Reviewing a nanobody against a yeast Impact N-terminal domain

An arginine on one of the target's helices was the landmark of this site, touched by two different loops of the starting nanobody. The target was an Impact N-terminal domain-containing protein from Saccharomycetales, possibly just one domain of it.

Target sequence: MNESELLVDRKSKFQGRCCTLTNRTKIDEILQNLLENDKRVRKASHPHMYAWRIGATEQGSSDNGENGAGQRLLTLLHQANVVNVLVIVTRWYGGIPLGSSRFRHISSTAVASLKKGGFLP

Starting nanobody sequence: QVKLQQSGGGLVQPGGSLRLSCAASESFGADDIVGWYRQAPGNQRELVATINWFGRSKYADSVKGRFTISRDNAKNTVYLQMNNLEPGDTAVYYCNLRTLLDISSKANYWGQGTQVTVSS

Here is the predicted structure of the unmutated complex.
């Protein structure tokens, strides 16, 4: 899976990940493998906020406990016109509320992972 | 608050060209959409063109093929290249930045406006 660098803000940490997705029934397997293979992700406050698109019409998202995160990521995929992709953001809460900055970081780490994956230039 | 400083504009003959610039006081982010609107006397402000952070652009039908919106991320600046200008393009042109804040809140920022006059 393609990973962004770790973004740190006021002790909170964010990391984006993405991979090709052509079959929505693989999502649960991908998430389970992420959790099984990464101890730090298992300890995250929000291990897998995510959104996905397959072709022009199939799509979905998950907030993973961060209200609005899934929809923000899905909007990002539409704005970028990226398809056949699953994008995941992990957050480790640092104890200081970030307000709207948390969504900026969710978006920027998602974008960084998409660039690494070749979904964006 | 984001400040938008416009430059360019002026008087030009039909068929001429102008380039408008809009420099932002802060870096554009992935959720930002920047655009140009115009308003002629007695008319409502109308959309001319937008560009999102990913470089995807949209144009009003009346300017397609003549106007090009572009961005320079290093300078936090968006441009509108206007070619083959017509008297109907005469208007005050406004730069707009639309950004998402929290879950369902948005902010709009406007530049000061720049007069474009196309006169034979």
């Amino acid at each position: 899976m393609n990973e962004s660098e770790l973004l740190v803000d006021r002790k909170s940490k964010f990391q984006g990940r993405c991979c090709t997705l052509t079959n929505r029934t693989k999502i649960d397997e991908i998430l389970q493998n992420l959790l099984e293979n990464d101890k730090r992700v298992r300890k995250a406050s929000h291990p897998h906020m995510y959104a996905w698109r397959i072709g022009a019409t199939e799509q979905g998202s998950s907030d993973n406990g961060e209200n609005g995160a899934g929809q923000r990521l899905l909007t990002l995929l539409h704005q970028a016109n990226v398809v056949n992709v699953l994008v995941i953001v992990t957050r480790w809460y640092g104890g200081i509320p970030l307000g709207s900055s948390r969504f900026r970081h969710i978006s920027s780490t998602a974008v960084a992972s998409l660039k690494k994956g070749g979904f964006l230039p | 608050q984001v400040k938008l400083q416009q430059s360019g504009g002026g008087l030009v003959q039909p068929g001429g060209s102008l380039r408008l610039s809009c420099a932002a006081s802060e870096s554009f982010g992935a959720d930002d959409i920047v655009g140009w609107y115009r308003q002629a006397p007695g008319n409502q402000r109308e959309l001319v063109a937008t560009i999102n952070w990913f470089g995807r652009s949209k144009y009003a039908d009346s300017v397609k093929g003549r106007f090009t919106i572009s961005r320079d991320n290093a300078k936090n600046t968006v441009y509108l290249q206007m070619n083959n200008l017509e008297p109907g393009d005469t208007a005050v042109y406004y730069c707009n930045l639309r950004t998402l804040l929290d879950i369902s809140s948005k902010a709009n920022y406007w530049g000061q406006g720049t007069q474009v006059t196309v006169s034979s």

All structures and outcomes here were computed by structure prediction, and none was measured in an assay. Numbering runs sequentially along each chain and follows no antibody scheme.

That arginine, the target's Arg72, formed a salt bridge with the binder's Asp31 in CDR1 and met Leu100 and the backbone of Asp102 in CDR3. Nearby, the binder's CDR2 laid Trp53 and Phe54 on a largely nonpolar patch formed by the target's Leu76, Gln79, Ala80, Val111, Lys115 and Leu120. Each candidate was made from, and compared with, the best design so far, called the baseline.

Valine in place of Ala30, in the binder's CDR1, was predicted to favor binding. Alanine had only grazed the target's Ser107 and Val111, whereas valine sat against both. Its two extra methyl groups probably filled a small gap beside that helix. This candidate became the baseline.

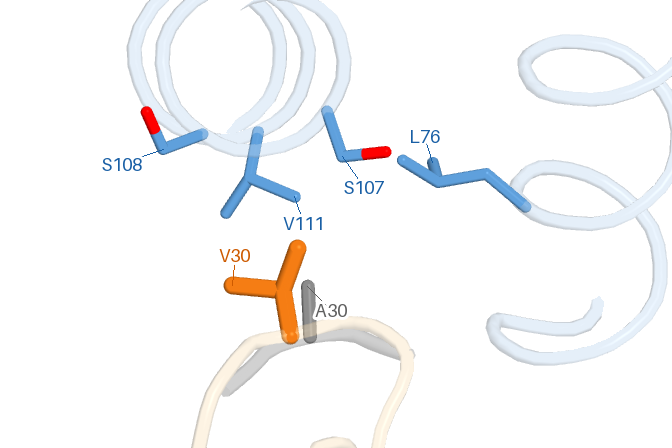
Valine in place of Ala30 near the target's Leu76, Ser107, Ser108 and Val111, with the old side chain gray, the new one orange and target residues blue. Throughout, dashed lines are the polar contacts of just the one model drawn; the text follows the consensus of the predictions, so the two can differ.

With alanine in place of Asn52 in CDR2 and proline in place of Asp102 in CDR3, the nanobody performed far worse than the baseline in the prediction. Asn52 had hydrogen-bonded to the backbone of the target's Gln79, while Asp102 had made a backbone hydrogen bond to Arg72, a salt bridge with Arg102 and contact with Phe103. The candidate could not be placed reliably on the target. Alanine has no polar side chain, and proline lacks both the charge and a backbone NH, so either could have been responsible.

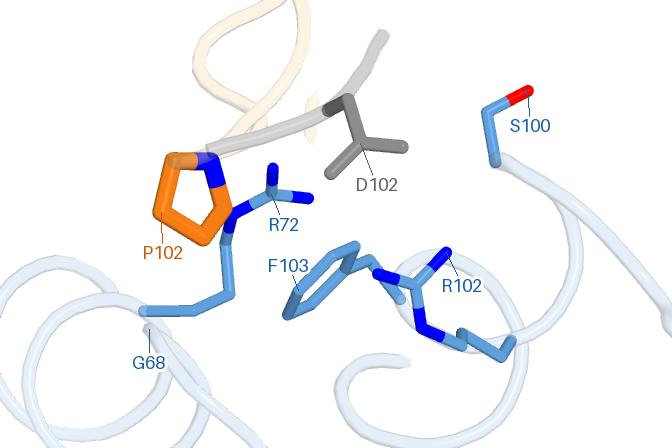
Proline in place of Asp102, laid onto the baseline pose beside the target's Arg72, Arg102 and Phe103.

For the candidate with tryptophan in place of Phe54 in CDR2 and phenylalanine in place of Leu101 in CDR3, predicted binding was much weaker. Phe54 had rested on the target's Leu76, Gln79, Ala80, Val111 and Leu120, while Leu101 had only brushed Arg72, Ser100 and Phe103. No trustworthy arrangement emerged. Both mutations added bulk, but their effects could not be separated.

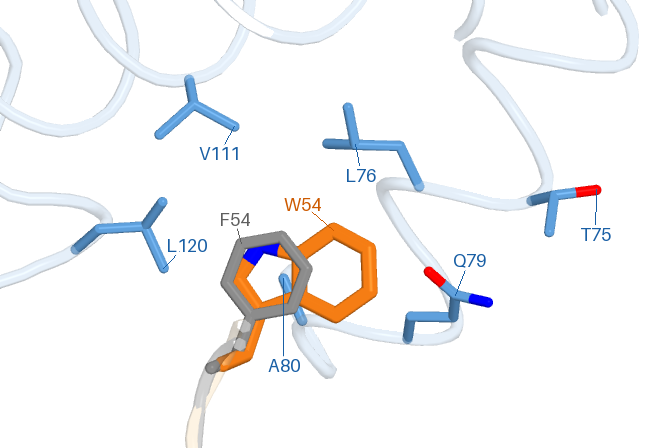
Tryptophan in place of Phe54, laid onto the baseline pose among the target's Leu76, Gln79, Ala80, Val111 and Leu120.

Glutamine in place of Gly29 in CDR1, together with methionine in place of Phe54, was predicted to disfavor binding strongly. Gly29 had made no steady contact, and the candidate's position on the target was uncertain. A flexible methionine may have been a poor substitute for a flat ring, though losing glycine could also have altered CDR1.

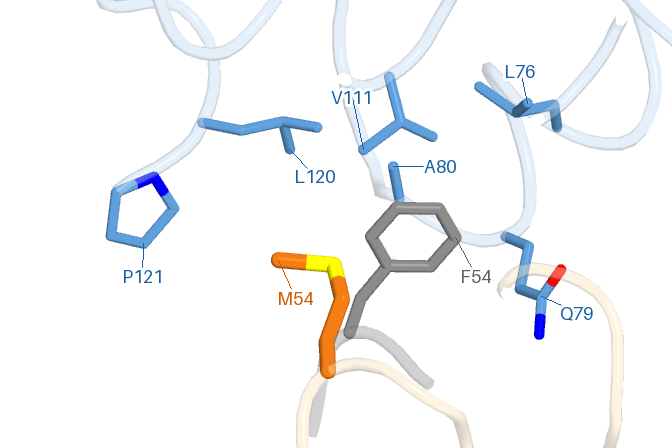
Methionine in place of Phe54, with the target's Leu76, Gln79, Ala80, Val111 and Leu120.

The form with valine in place of Thr99 and serine in place of Lys106, both in CDR3, outperformed the baseline in the prediction. Neither position touched the target steadily before or after, so contacts did not explain the gain. Removing a positive charge may have suited this arginine-rich site, or the loop may have settled differently. Both mutations were carried forward.

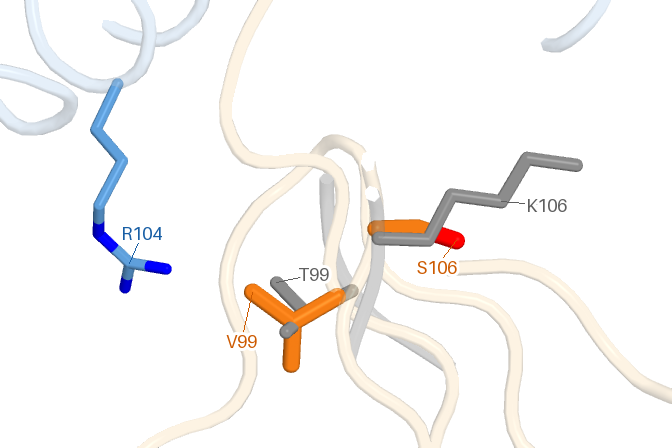
Valine in place of Thr99 and serine in place of Lys106, with the target's Arg104.

With alanine in place of Ser57 in CDR2, the interface was predicted to bind about as before. Neither side chain had a lasting contact with the target, suggesting that the hydroxyl mattered little. The baseline kept its serine.

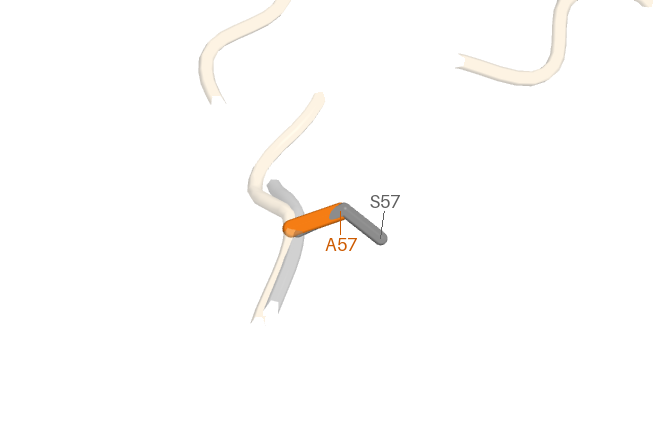
Alanine in place of Ser57, with no target residue close enough to be drawn.

Tyrosine in place of Gly29, with arginine in place of Leu100 in CDR3, disfavored predicted binding. Tyrosine lay against the target's Arg104 and hydrogen-bonded to it, where glycine had hardly reached. The new arginine kept leucine's contact with the target's Arg72 but brought two positive charges together, and the binder's Asn52 lost a hydrogen bond to Gln79. Repulsion plausibly outweighed the new contact, although neither mutation was tested alone. The baseline stood.

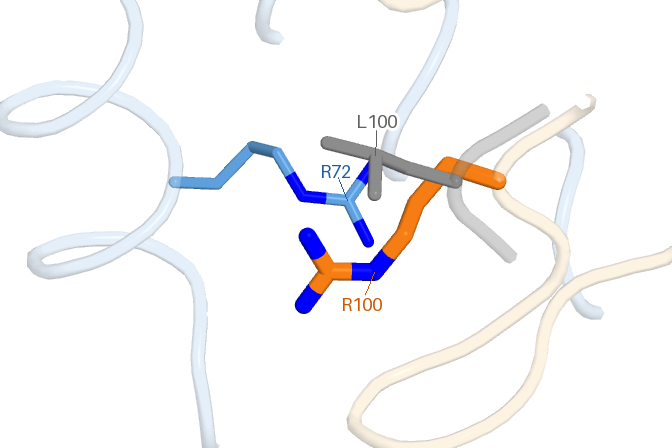
Arginine in place of Leu100, beside the target's Arg72.

A candidate with tyrosine in place of Phe54, valine in place of Arg56 in CDR2 and tyrosine in place of Asp102 fell far below the baseline in the prediction. Tyr54 touched the same target residues as phenylalanine. Val56 gave up arginine's contact with the target's Asn81 and only skimmed Gln79. Tyr102 kept the contact with the target's Phe103 and added Gly99 and Ser100, hydrogen-bonding to the latter's backbone. Those additions did not compensate, perhaps because a hydroxyl entered a nonpolar patch or an acid was removed from a basic site.

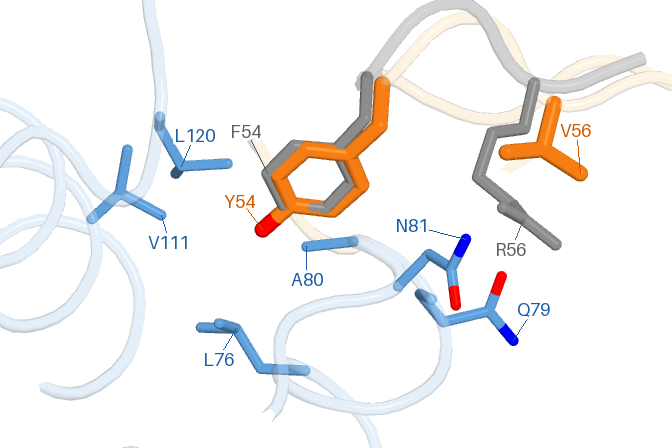
Tyrosine in place of Phe54 and valine in place of Arg56, with the target's Leu76, Gln79, Ala80, Asn81, Val111 and Leu120.

With leucine in place of both Phe54 and Val99, the modelled interface bound far worse. Leu54 held the target's Gln79 and Ala80 but lost Leu76, Val111 and Leu120, while Leu99 only just reached Arg104. The binder's Trp53 left Lys115 for Leu76 and a hydrogen bond to Gln79, Asn52 lost both its hydrogen bonds to Gln79, and Asp32 gained a salt bridge with Arg104. Leucine appeared too small to span the patch, though the second mutation may have contributed.

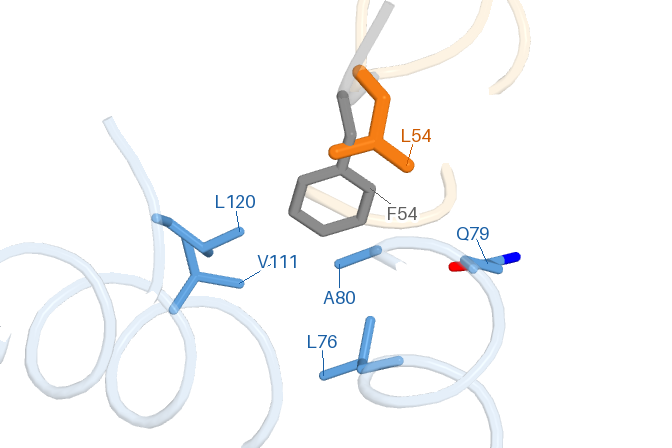
Leucine in place of Phe54, with the target's Leu76, Gln79, Ala80, Val111 and Leu120.

Tyrosine in place of Asp32 in CDR1, phenylalanine in place of Leu101 and arginine in place of Ile103 in CDR3 together weighed heavily against predicted binding. In the baseline, Asp32 had lightly touched the target's Arg104, the backbone of Leu101 had hydrogen-bonded to Arg72, and Ile103 had leaned on Asn67 and Gly68. The candidate had no dependable placement. Losing an acid while gaining a base probably suited this positive surface poorly.

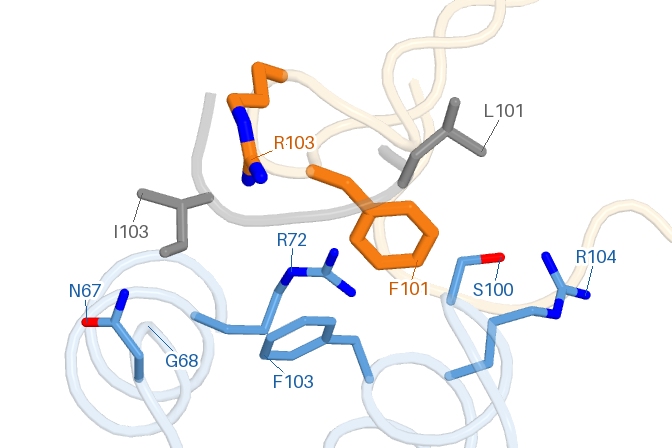
Arginine in place of Ile103 and phenylalanine in place of Leu101, laid onto the baseline pose near the target's Asn67, Gly68, Arg72 and Ser100.

The form with valine in place of Ile33, in CDR1, performed on a par with the baseline in the prediction. A faint contact with the target's Gln79 disappeared, and the binder's Asp32 gained a salt bridge with Arg104. Neither seemed to count for much, and the mutation was not kept.

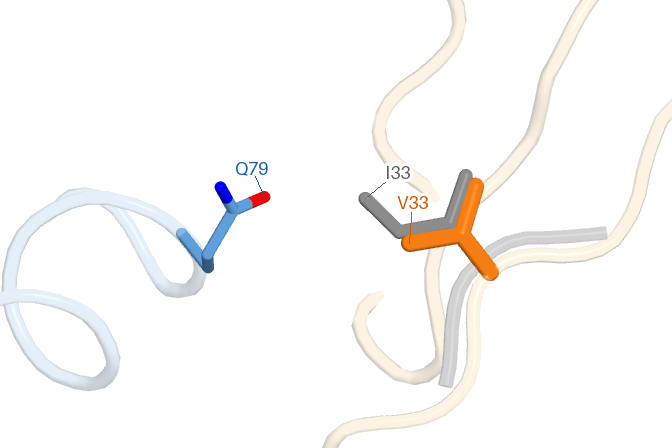
Valine in place of Ile33, near the target's Gln79.

With tryptophan in place of Phe54 as the only mutation, the interface was predicted to bind far worse. The larger ring touched the same target residues, but its neighbors shifted. The binder's Asn52 lost its hydrogen bond to the Gln79 backbone, Arg56 took up such a bond while leaving Asn81, and Trp53 lost Lys115. Asp32 again bridged to Arg104. Tryptophan apparently fitted only by displacing the rest of CDR2.

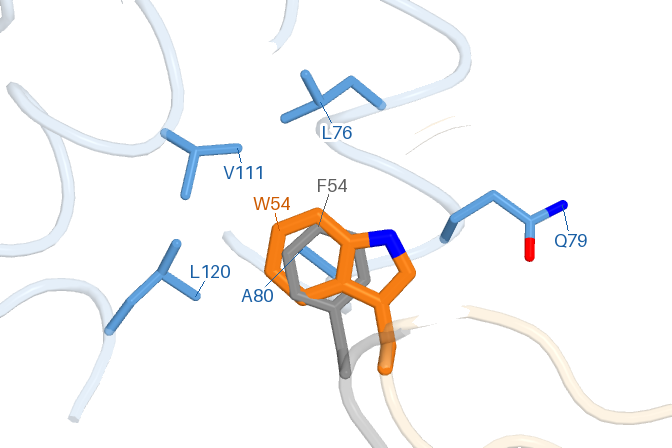
Tryptophan in place of Phe54, among the target's Leu76, Gln79, Ala80, Val111 and Leu120.

Serine in place of Phe54 strongly disfavored binding in the model. It traded all of the ring's contacts for a hydrogen bond to the backbone of the target's Gln79. The binder's Trp53 moved from Lys115 to Leu76, Asn52 lost a hydrogen bond to Gln79, and Ile103 lost Asn67. New contacts from Val30 to the target's Ser108 and from Asp32 to Arg104 did not make up the loss, suggesting that the patch needed nonpolar cover.

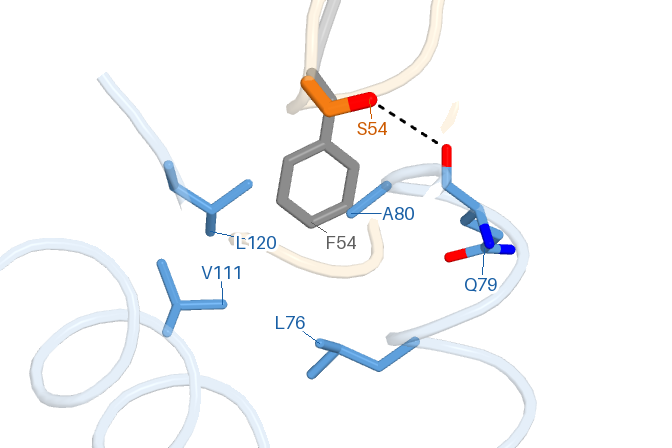
Serine in place of Phe54, with the target's Leu76, Gln79, Ala80, Val111 and Leu120.

Carrying isoleucine in place of Arg56, phenylalanine in place of Leu101 and arginine in place of Ile103, the nanobody was predicted to perform far worse than the baseline. Ile56 scarcely reached the target's Gln79 and Asn81. Phe101 lay on Ser100 without the backbone hydrogen bond to Arg72, and Arg103 only brushed Asn67, Gly68 and Arg72. The binder's Asn52 lost a hydrogen bond to Gln79, while Asp32 gained its Arg104 salt bridge. Both loops seemed to loosen, with no single mutation clearly responsible.

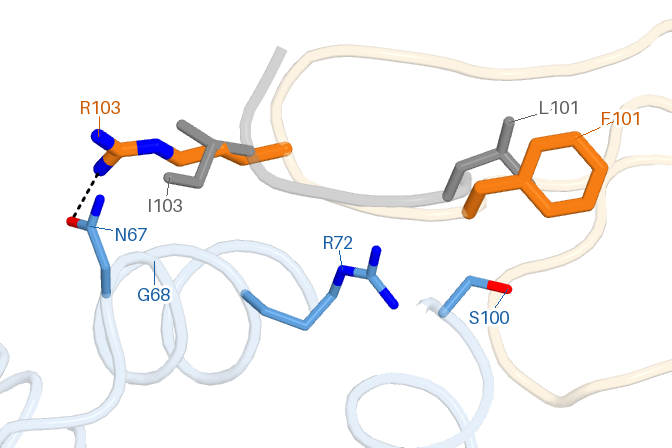
Phenylalanine in place of Leu101 and arginine in place of Ile103, with the target's Asn67, Gly68, Arg72 and Ser100.

For the candidate with leucine in place of Ile103, predicted binding was essentially unchanged. Both side chains rested on the target's Asn67 and Gly68, so this loop apparently accepted either branching pattern. Isoleucine stayed in the baseline.

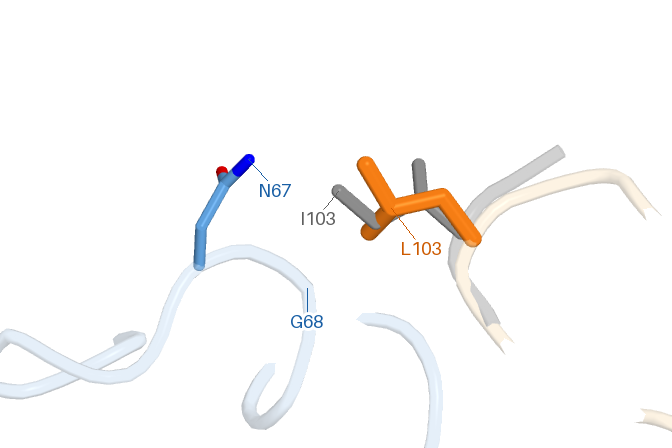
Leucine in place of Ile103, against the target's Asn67 and Gly68.

Threonine in place of Ile33 and alanine in place of Val34 in CDR1, with aspartate in place of Asn108 in CDR3, were predicted to favor binding. None of the new side chains held a steady contact, and the faint touch of Ile33 on the target's Gln79 vanished. However, the binder's Asp102 regained its backbone hydrogen bond to Arg72. The benefit was probably indirect, through loop positioning or added negative charge. All three entered the baseline together.

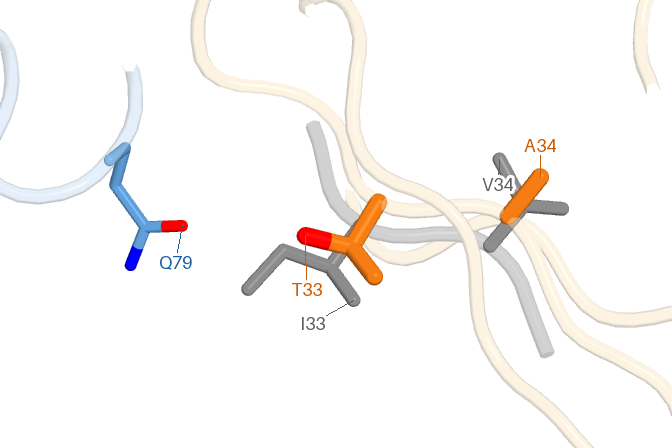
Threonine in place of Ile33 and alanine in place of Val34, with the target's Gln79.

On this baseline, the form with tryptophan in place of Phe54 performed far worse in the prediction. Tryptophan kept the ring's contacts and added a hydrogen bond to the target's Gln79. The binder's Arg56 also bonded to that residue's backbone, and Asp31 gained closer contact with Arg72. Yet Asn52 lost both bonds to Gln79 and Trp53 again lost Lys115, pointing once more to a crowded CDR2.

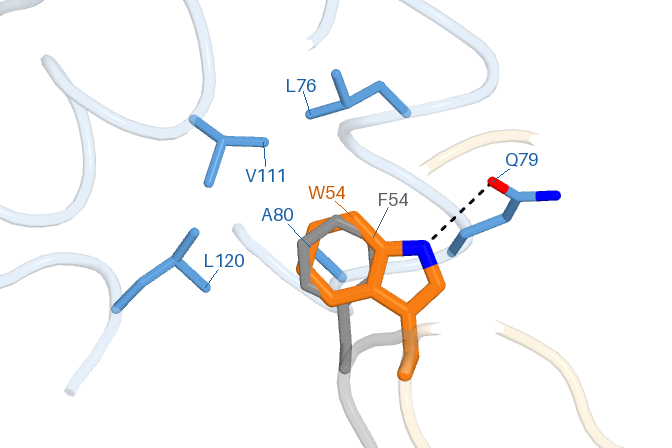
Tryptophan in place of Phe54, surrounded by the target's Leu76, Gln79, Ala80, Val111 and Leu120.

With phenylalanine in place of Leu100, isoleucine in place of Leu101 and asparagine in place of Asp102, the computed interface bound far worse. Phe100 added the target's Phe103 to its Arg72 contact, but the backbone hydrogen bond at position 101 switched from Arg72 to Ser100. Asn102 lost both the Arg72 hydrogen bond and the Arg102 salt bridge, only skimming Ser100 and Phe103, and the binder's Ile103 lost Asn67. CDR3 seemed to have slipped from its polar anchors, and the baseline was retained.

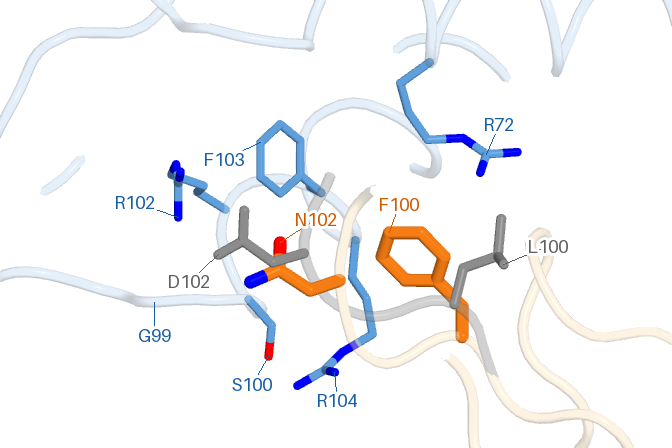
Asparagine in place of Asp102 and phenylalanine in place of Leu100, with the target's Arg72, Ser100, Arg102 and Phe103.

The best design overall carried Val30, Thr33, Ala34, Val99, Ser106 and Asp108. It was predicted to bind far better than the starting nanobody, with a confidently modelled interface.

Final nanobody sequence: QVKLQQSGGGLVQPGGSLRLSCAASESFGVDDTAGWYRQAPGNQRELVATINWFGRSKYADSVKGRFTISRDNAKNTVYLQMNNLEPGDTAVYYCNLRVLLDISSSADYWGQGTQVTVSS

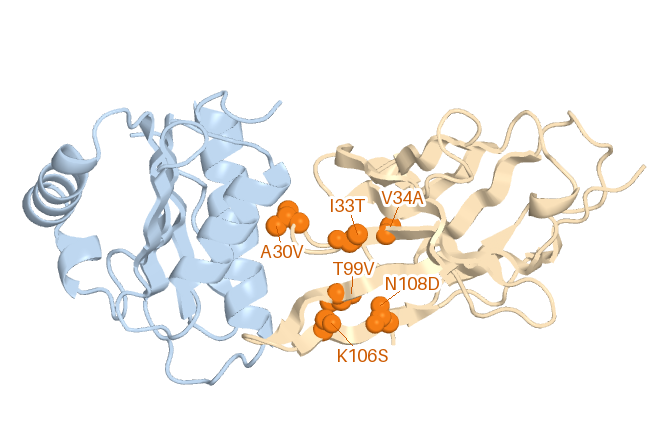
The whole final complex, with the target pale blue, the binder pale orange and the side chains that differ from the start as orange spheres.

The predictions favored, above all, phenylalanine at binder position 54, covering the target's Leu76, Gln79, Ala80, Val111 and Leu120. Tryptophan and serine each fared far worse alone, as did methionine, tyrosine and leucine alongside other mutations. Around that ring, the favored arrangement had Asn52 hydrogen-bonded to the target's Gln79, Trp53 on Val111 and Lys115, and Arg56 on Asn81. A small branched valine at binder position 30 suited the target's Ser107 and Val111.

On the basic side of the site, the predictions favored keeping the binder's Asp31 paired with the target's Arg72, and Asp102 with Arg102, although Asp31 was never varied and Asp102 never alone. Leucines at binder positions 100 and 101 went with an intact hold on Arg72, including backbone hydrogen bonds from 101 and 102, and position 103 accepted isoleucine or leucine. Combined mutations argued against arginine at 100 or 103, an aromatic ring at 101 and losing the acid at 102. Predicted gains came from modest changes around the existing anchors, while extra contacts won at those anchors' expense did not pay.